# Shaping a nanobody interface against BTNL8

The target is BTNL8 isoform 2 from Pongo abelii.

Target sequence: MAFMLILVLSFYKLASGQWQVTGPGKFVQASVGEDAVFSCSLFPETSAEAMEVRFFRNQLHAVVHLYRDGEDWESKQMPQYRGRTELVKDSIAGGHVSLRLKNITPSDIGLYGCWFSSQIYDEEATWELRVAGQENPGGIGLEKKARPGRIERRPETCSGGDSGSRDSSPAALCF

Starting nanobody, numbered sequentially along the chain: DVQLVESGGGLVQPGGSLRLSCAASESFIEYYNMAWYRQGPGEQRELVAVIRYTGEKIYADSVKGRFTISRDNAKNMVYLLMSNLRPEDTAVYYCNRGSRGPWGQGTQVTVSS

Modelled complex:
């Protein structure tokens, strides 16, 4: 019974042009200094080539990566993601995409999502990115990349410098 | 949790006009496609108009040339200007983000002599 109902619902959704978005699951785990991969797909399979595909952080306007009009739009990304994202589109005709987020830092921890939009229909999925500096068995590669020069959120320009404290600014204040 | 509240419905004579309003609880609606749907007595909910986040407008054939969808992103508002209304336009009208719920209470439009 459940199998036949699933088949009927799948045919109905395909015939109506409606689809659902499947994300990478509840959460994605990544290590500092390595890449995270966020896989999203449409069900039933529907081409996403002509769609807008937006990867976002927390809310839809906070753009991690934008695919639109068959192109990737770096100028629309939040500054902290520019140069750090690659959309894998090999299976986009079947409704499958993956976003590679490069060089993970602890500041990347949070809620992410993928949003797909056709002319009159859109859907999304969300997940949590969890980041640990030592989760790799060796840990060595992550420690080598744990301190790229810009992952520290202690820029002197954010603090104003009146107190003379070099560590006065939290990283969140400089986003 | 965006809440959408429809208003502006009422009783109107055939050939009349109404403007429906949709107020959003949050300021980010400009990033979404917004739509008006309607449901007549005993009928399924049907798409009336879409305004895409790009500004492109798409209408059901039954309302083309008579209805105009618009939005004011600064006020978090979506509008449906309905002109030359007909009895078959009688329905509860709903504003929504895309084609999915949750649906609000809607606003009743009744066209009768």
């Amino acid at each position: 019974m459940a199998f036949m109902l699933i088949l009927v619902l799948s045919f109905y959704k395909l015939a109506s042009g409606q689809w659902q978005v499947t994300g990478p699951g509840k959460f994605v785990q990544a290590s500092v200094g390595e890449d995270a991969v966020f896989s999203c797909s449409l069900f039933p399979e529907t081409s996403a080539e002509a769609m807008e595909v937006r990867f976002f952080r927390n809310q839809l306007h906070a753009v991690v990566h934008l695919y639109r009009d068959g192109e990737d739009w770096e100028s629309k990304q939040m500054p902290q993601y520019r140069g750090r994202t690659e959309l894998v589109k090999d299976s986009i005709a079947g409704g499958h995409v993956s976003l590679r987020l490069k060089n993970i830092t602890p500041s990347d921890i949070g809620l992410y999502g993928c949003w797909f939009s056709s002319q009159i229909y859109d859907e999304e999925a969300t997940w949590e990115l969890r980041v640990a500096g030592q989760e790799n068995p060796g840990g060595i590669g992550l420690e080598k990349k744990a301190r790229p020069g810009r992952i520290e959120r202690r820029p002197e320009t954010c603090s104003g410098g009146d107190s003379g404290s070099r560590d006065s600014s939290p990283a969140a204040l400089c986003f | 949790d965006v809440q959408l509240v429809e208003s502006g419905g009422g009783l109107v004579q055939p050939g009349g006009s109404l403007r429906l309003s949709c107020a959003a609880s949050e300021s980010f609606i400009e990033y979404y496609n917004m739509a008006w749907y309607r449901q007549g007595p005993g009928e399924q909910r049907e798409l009336v108009a879409v305004i895409r986040y790009t500004g492109e407008k798409i209408y059901a054939d039954s309302v083309k040339g008579r209805f105009t969808i618009s939005r004011d992103n600064a006020k978090n508002m979506v509008y449906l200007l309905m002109s030359n209304l007909r009895p078959e336009d009688t329905a509860v009208y709903y504003c929504n983000r895309g084609s999915r719920g949750p649906w609000g209470q809607g606003t009743q439009v009744t066209v009768s002599s």

All structures and outcomes here are computed, and "better" or "worse" reflects a predicted interface rather than a measured affinity.

## CDR1 and the charges of CDR3

Step 1 makes the mutation Y31I in the starting design, our first reference, and comes out behind in the prediction. In the reference, the binder's Y31 rests against target H61, whereas the variant cannot be placed reliably on the target. A flat aromatic ring probably suits the histidine better than a short, branched side chain.

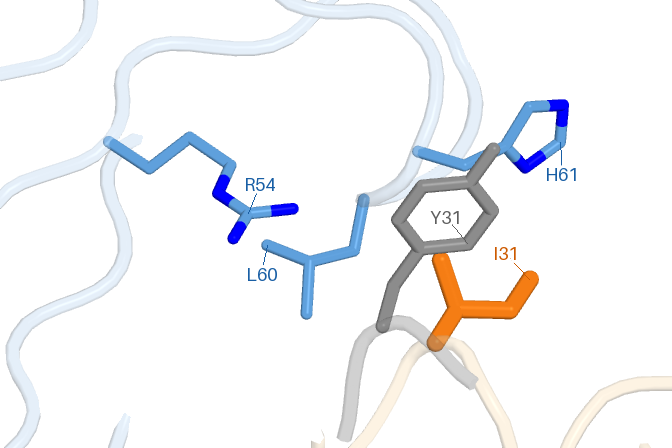
Y31I near target R54, L60 and H61, with the old side chain gray, the new one orange and target residues blue. These views use one predicted model apiece and draw its polar contacts as dashes; a bond that most other predictions lack is treated as absent in the text.

Step 2 combines Y32F with R100K and ranks worse. In the reference, binder Y32 lies against target L60, and R100 in CDR3 forms a salt bridge with target E123. The variant's position is uncertain. Both changes look conservative, but one removes a hydroxyl and the other replaces a broad guanidinium group with a compact amine. Either could be responsible.

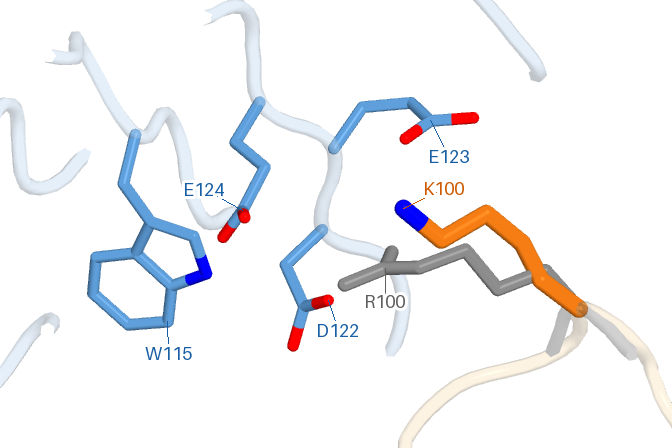
R100K laid onto the earlier pose, with target W115, D122, E123 and E124.

Step 3, R97E, is predicted to weaken binding. Binder R97 has no persistent target contact, and the variant has no dependable placement, so contacts do not explain the result. One possibility is that the new negative charge is repelled by nearby target D122 and E124.

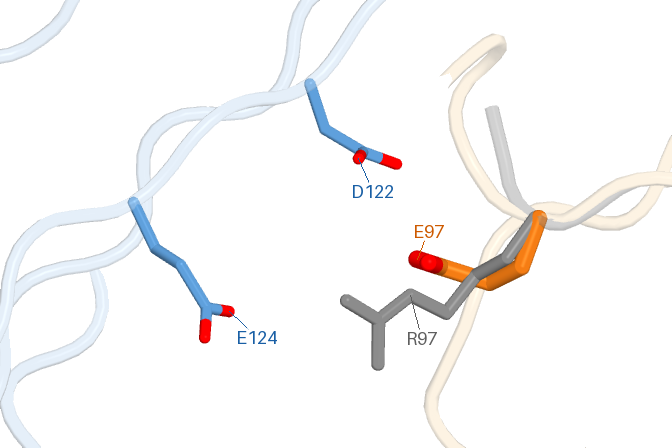
R97E laid onto the earlier pose, with target D122 and E124.

## Arginines in CDR2 and CDR3

Step 4 pairs R52L with R100Y, and computed binding goes down sharply. In the reference, binder R52 in CDR2 hydrogen-bonds to the backbone of target S118. A leucine side chain cannot do this, nor can tyrosine reproduce the salt bridge to target E123. No reliable pose emerges, and the two losses cannot be weighed separately.

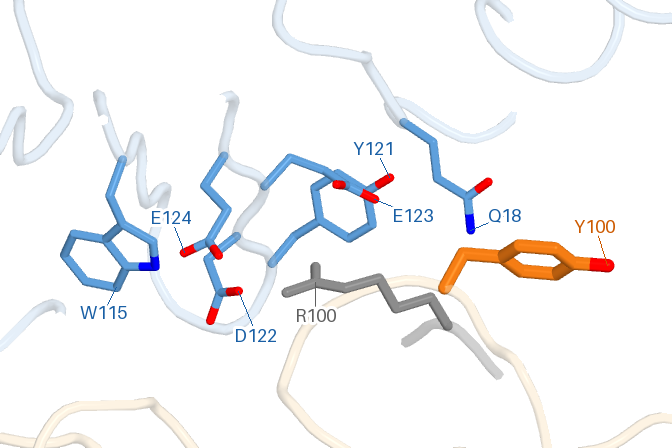
R100Y with target Q18, W115, Y121, D122, E123 and E124.

Step 5 tries R97Y and ranks about level with the reference, which is retained. The binder shifts, and the tyrosine lies against target R147, where the arginine had no lasting partner. Together with step 3, this suggests that position 97 tolerates a neutral side chain more readily than a negative one.

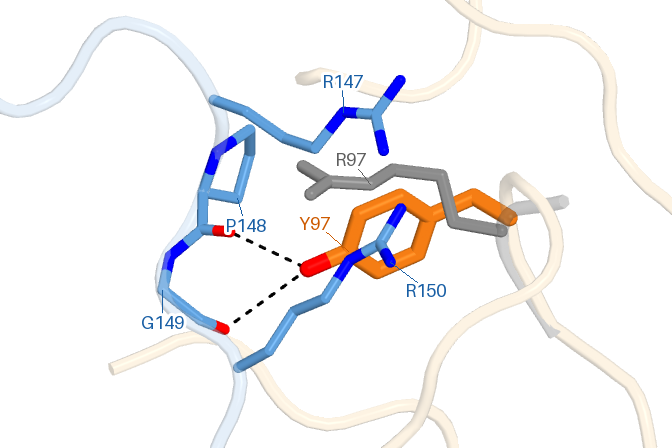
R97Y with the old binder laid onto the new pose, beside target R147, P148, G149 and R150.

Step 6 introduces R52I alone and is far inferior by the score. Isoleucine has no side-chain donor to offer the backbone of target S118, and the prediction settles on no clear arrangement. Replacing R52 is therefore enough for a large predicted loss, probably because its long, polar side chain anchors the binder to this loop.

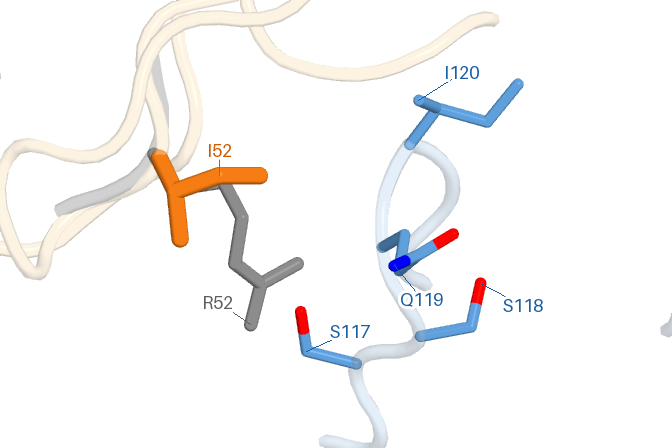
R52I laid onto the earlier pose, with target S117, S118, Q119 and I120.

## Around target L60 and the S118 loop

Step 7, Y32M, comes out ahead in the prediction and becomes the reference. The tyrosine lay against target L60, while the methionine only grazes it. However, the binder shifts, bringing its F28 against target H61 and its R97 into a salt bridge with target E124. The benefit seems indirect: a flexible side chain in place of a rigid ring may let the surrounding loops settle more favorably.

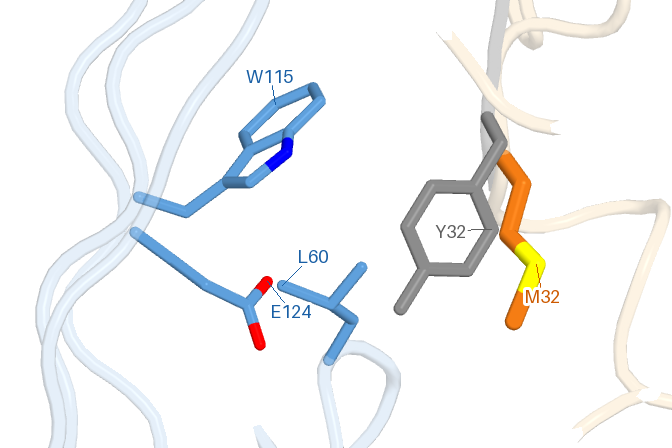
Y32M with target L60, W115 and E124.

Step 8 applies R52S and T54F to the new reference and ranks far worse. In that reference, binder R52 hydrogen-bonds to target S117 and the backbone of S118 and Q119, and also lies along Q119. Binder T54 has no consistent partner. The variant cannot be positioned with confidence. Serine is polar but probably too short to replace the arginine, although the phenylalanine may also contribute.

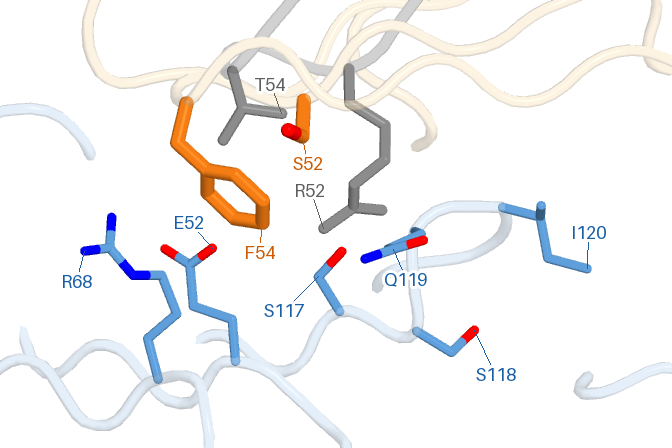
R52S and T54F with target E52, R68, S117, S118, Q119 and I120.

## The target backbone from I120 to D122

Step 9, G98S, is predicted to strengthen binding and is carried forward. The binder's glycine only brushed target D122. The serine hydrogen-bonds to the backbone of target I120 and Y121, while its own backbone pairs with that of D122. Binder R100 also gains a hydrogen bond to target Y121. A small hydroxyl group appears well suited to exposed backbone, and replacing glycine may also make CDR3 less mobile.

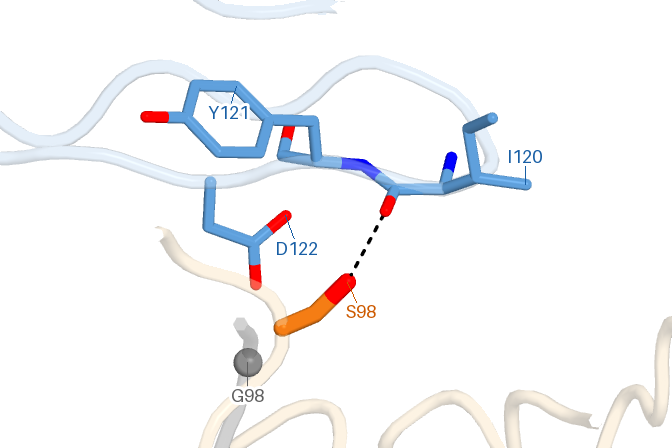
G98S with target I120, Y121 and D122.

## The CDR2 face

Step 10 combines Y53D with I58Y, and computed binding goes up, making this variant the reference. Binder Y53 hydrogen-bonded to target E52, R54 and R68 and lay against E52 and W115. The aspartate instead forms a salt bridge with target R54, although it sits close to the like-charged E52. Binder Y58 covers target Q119 and I120, as the isoleucine did, perhaps with a broader surface.

The gain comes despite losses elsewhere: binder V50 loosens from target I120, R52 loses its bond to the Q119 backbone, and R100 loses its bond to Y121. Neither mutation is tested alone, so the credit belongs to the pair.

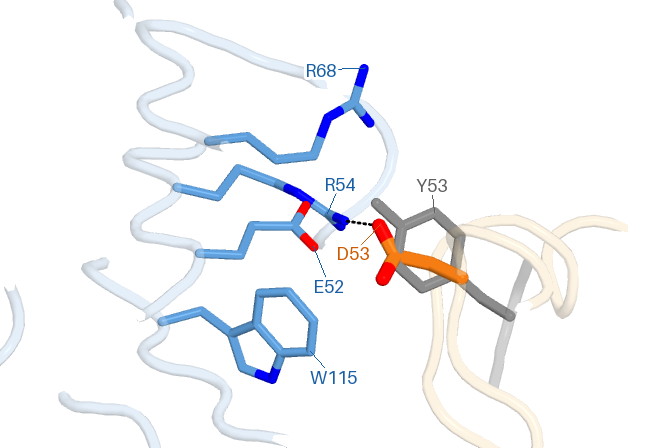
Y53D with target E52, R54, R68 and W115.

Step 11 makes V50W and falls far behind in the prediction. The binder's valine lightly touched target Q119 and I120, and the much larger tryptophan merely skims Q119. As the binder moves, its N33 and R52 lose their hydrogen bonds to target S117, and R52 loses the S118 backbone. New salt bridges join binder R52 to target D69 and binder D53 to target K76, but R52 also approaches the positive target R68. The bulky ring probably displaces the binder, and the new ion pairs do not compensate.

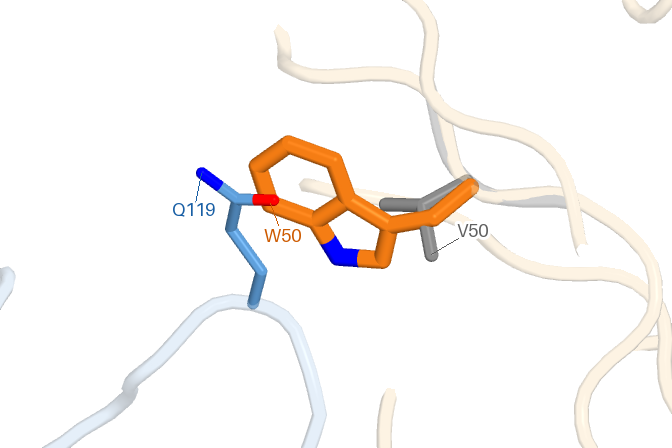
V50W with the old binder laid onto the new pose, beside target Q119.

Step 12 brings together R52Y and Y58V and ranks much worse. In the reference, binder R52 bonds to target S117 and the backbone of S117 and S118, while Y58 covers target Q119 and I120. The variant has no trustworthy placement. Tyrosine probably cannot reproduce arginine's arrangement of donors, which fits the other replacements at position 52, but the smaller valine may share the blame.

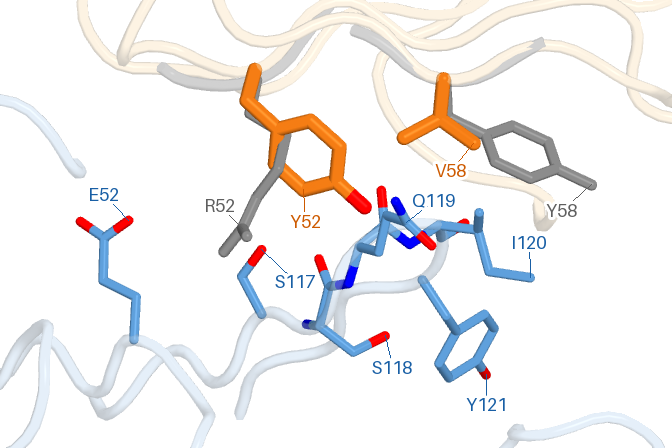
R52Y and Y58V laid onto the earlier pose, with target E52, S117, S118, Q119, I120 and Y121.

## The small residues of CDR3

Step 13, S99G, leaves computed binding essentially unchanged and is not adopted. The binder's serine made only glancing contact with target Y121 and D122, and the glycine makes none that persists. Meanwhile, binder V50 settles against target I120, S98 hydrogen-bonds to target D122, and R100 bonds to the D122 backbone. Either the S99 side chain contributes little, or these adjustments offset its removal.

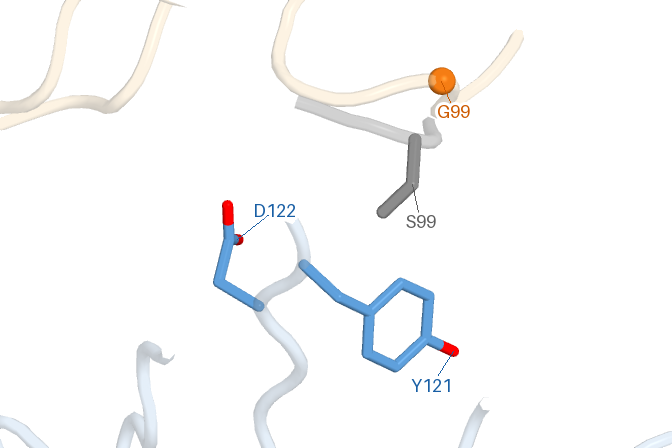
S99G with target Y121 and D122.

In step 14, S98T is about equal by the score, so the reference keeps its serine. That serine hydrogen-bonds to the backbone of target I120, whereas the threonine bonds to target D122. Binder V50 again meets target I120, and R100 reaches the D122 backbone. Both side chains carry a hydroxyl, which may be what matters here, even though its partner changes.

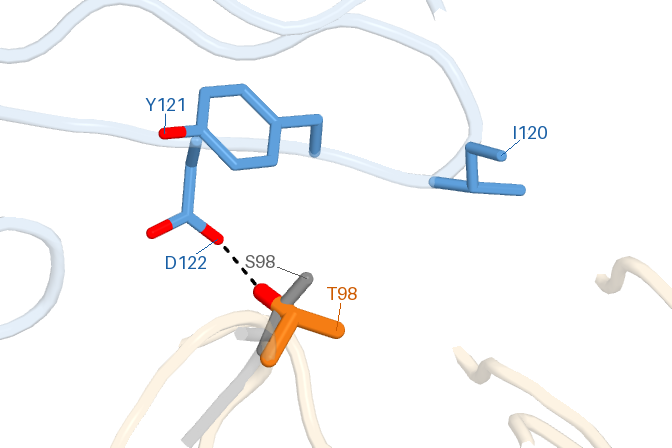
S98T with target I120, Y121 and D122.

## CDR1 beside target W115 and S117

Step 15, N33K, is predicted to weaken binding greatly. Like the asparagine, the binder's lysine lies against target W115 and hydrogen-bonds to target S117. Yet the whole binder shifts: its M32 replaces Y31 against target H61, and its R52 gives up the bonds to target S117 and the S118 backbone to press against the like-charged target R68. The longer, charged side chain seems to keep its own contacts at the expense of its neighbors'.

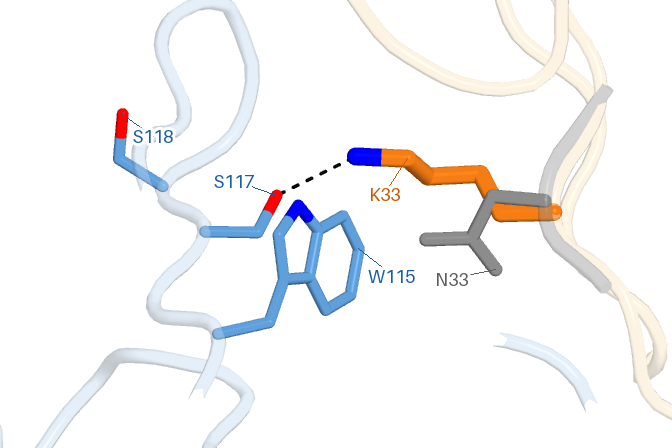
N33K with the old binder laid onto the new pose, beside target W115, S117 and S118.

## The resulting design

The best design is the reference established in step 10, carrying Y32M, Y53D, I58Y and G98S. It ranks far better than the starting nanobody, and its interface is predicted with confidence.

Final sequence: DVQLVESGGGLVQPGGSLRLSCAASESFIEYMNMAWYRQGPGEQRELVAVIRDTGEKYYADSVKGRFTISRDNAKNMVYLLMSNLRPEDTAVYYCNRSSRGPWGQGTQVTVSS

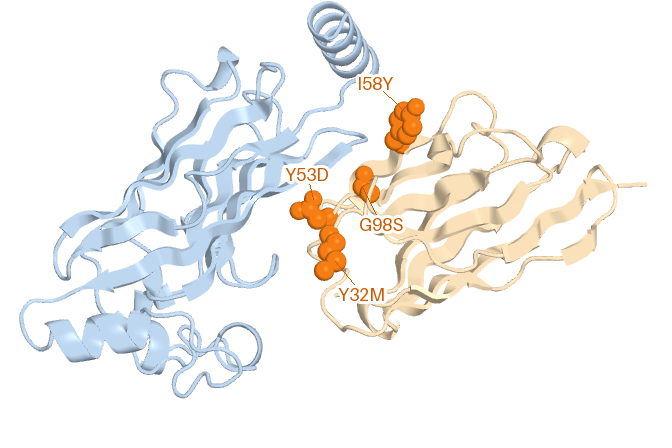
The whole final complex, with the target pale blue, the binder pale orange and side chains that differ from the start as orange spheres.

## What the target wants from a binder

Above all, the predictions favor hydrogen bonds to the target's S117–I120 segment. Binder R52 supplies a long side chain rich in donors, N33 a short, neutral amide beside target W115 and S117, and position 98 a small hydroxyl, from serine or threonine.

Around this polar center, the favored design sets aromatic F28 and Y31 against target H61, L47 against target I120, and Y58 over target Q119 and I120. Flexible methionine is preferred to tyrosine at binder position 32. Complementary charges complete the modelled interface, with binder R97 and R100 meeting target E124 and E123, and binder D53 meeting target R54. The evidence for D53 and Y58 applies only to the two together.

The predictions disfavor replacing binder R52, crowding position 50 with tryptophan, lengthening N33 to lysine, exchanging the ring of Y31 for isoleucine, or placing a negative charge at 97. New contacts appear to be a poor trade when they pull the binder away from target S117 and S118.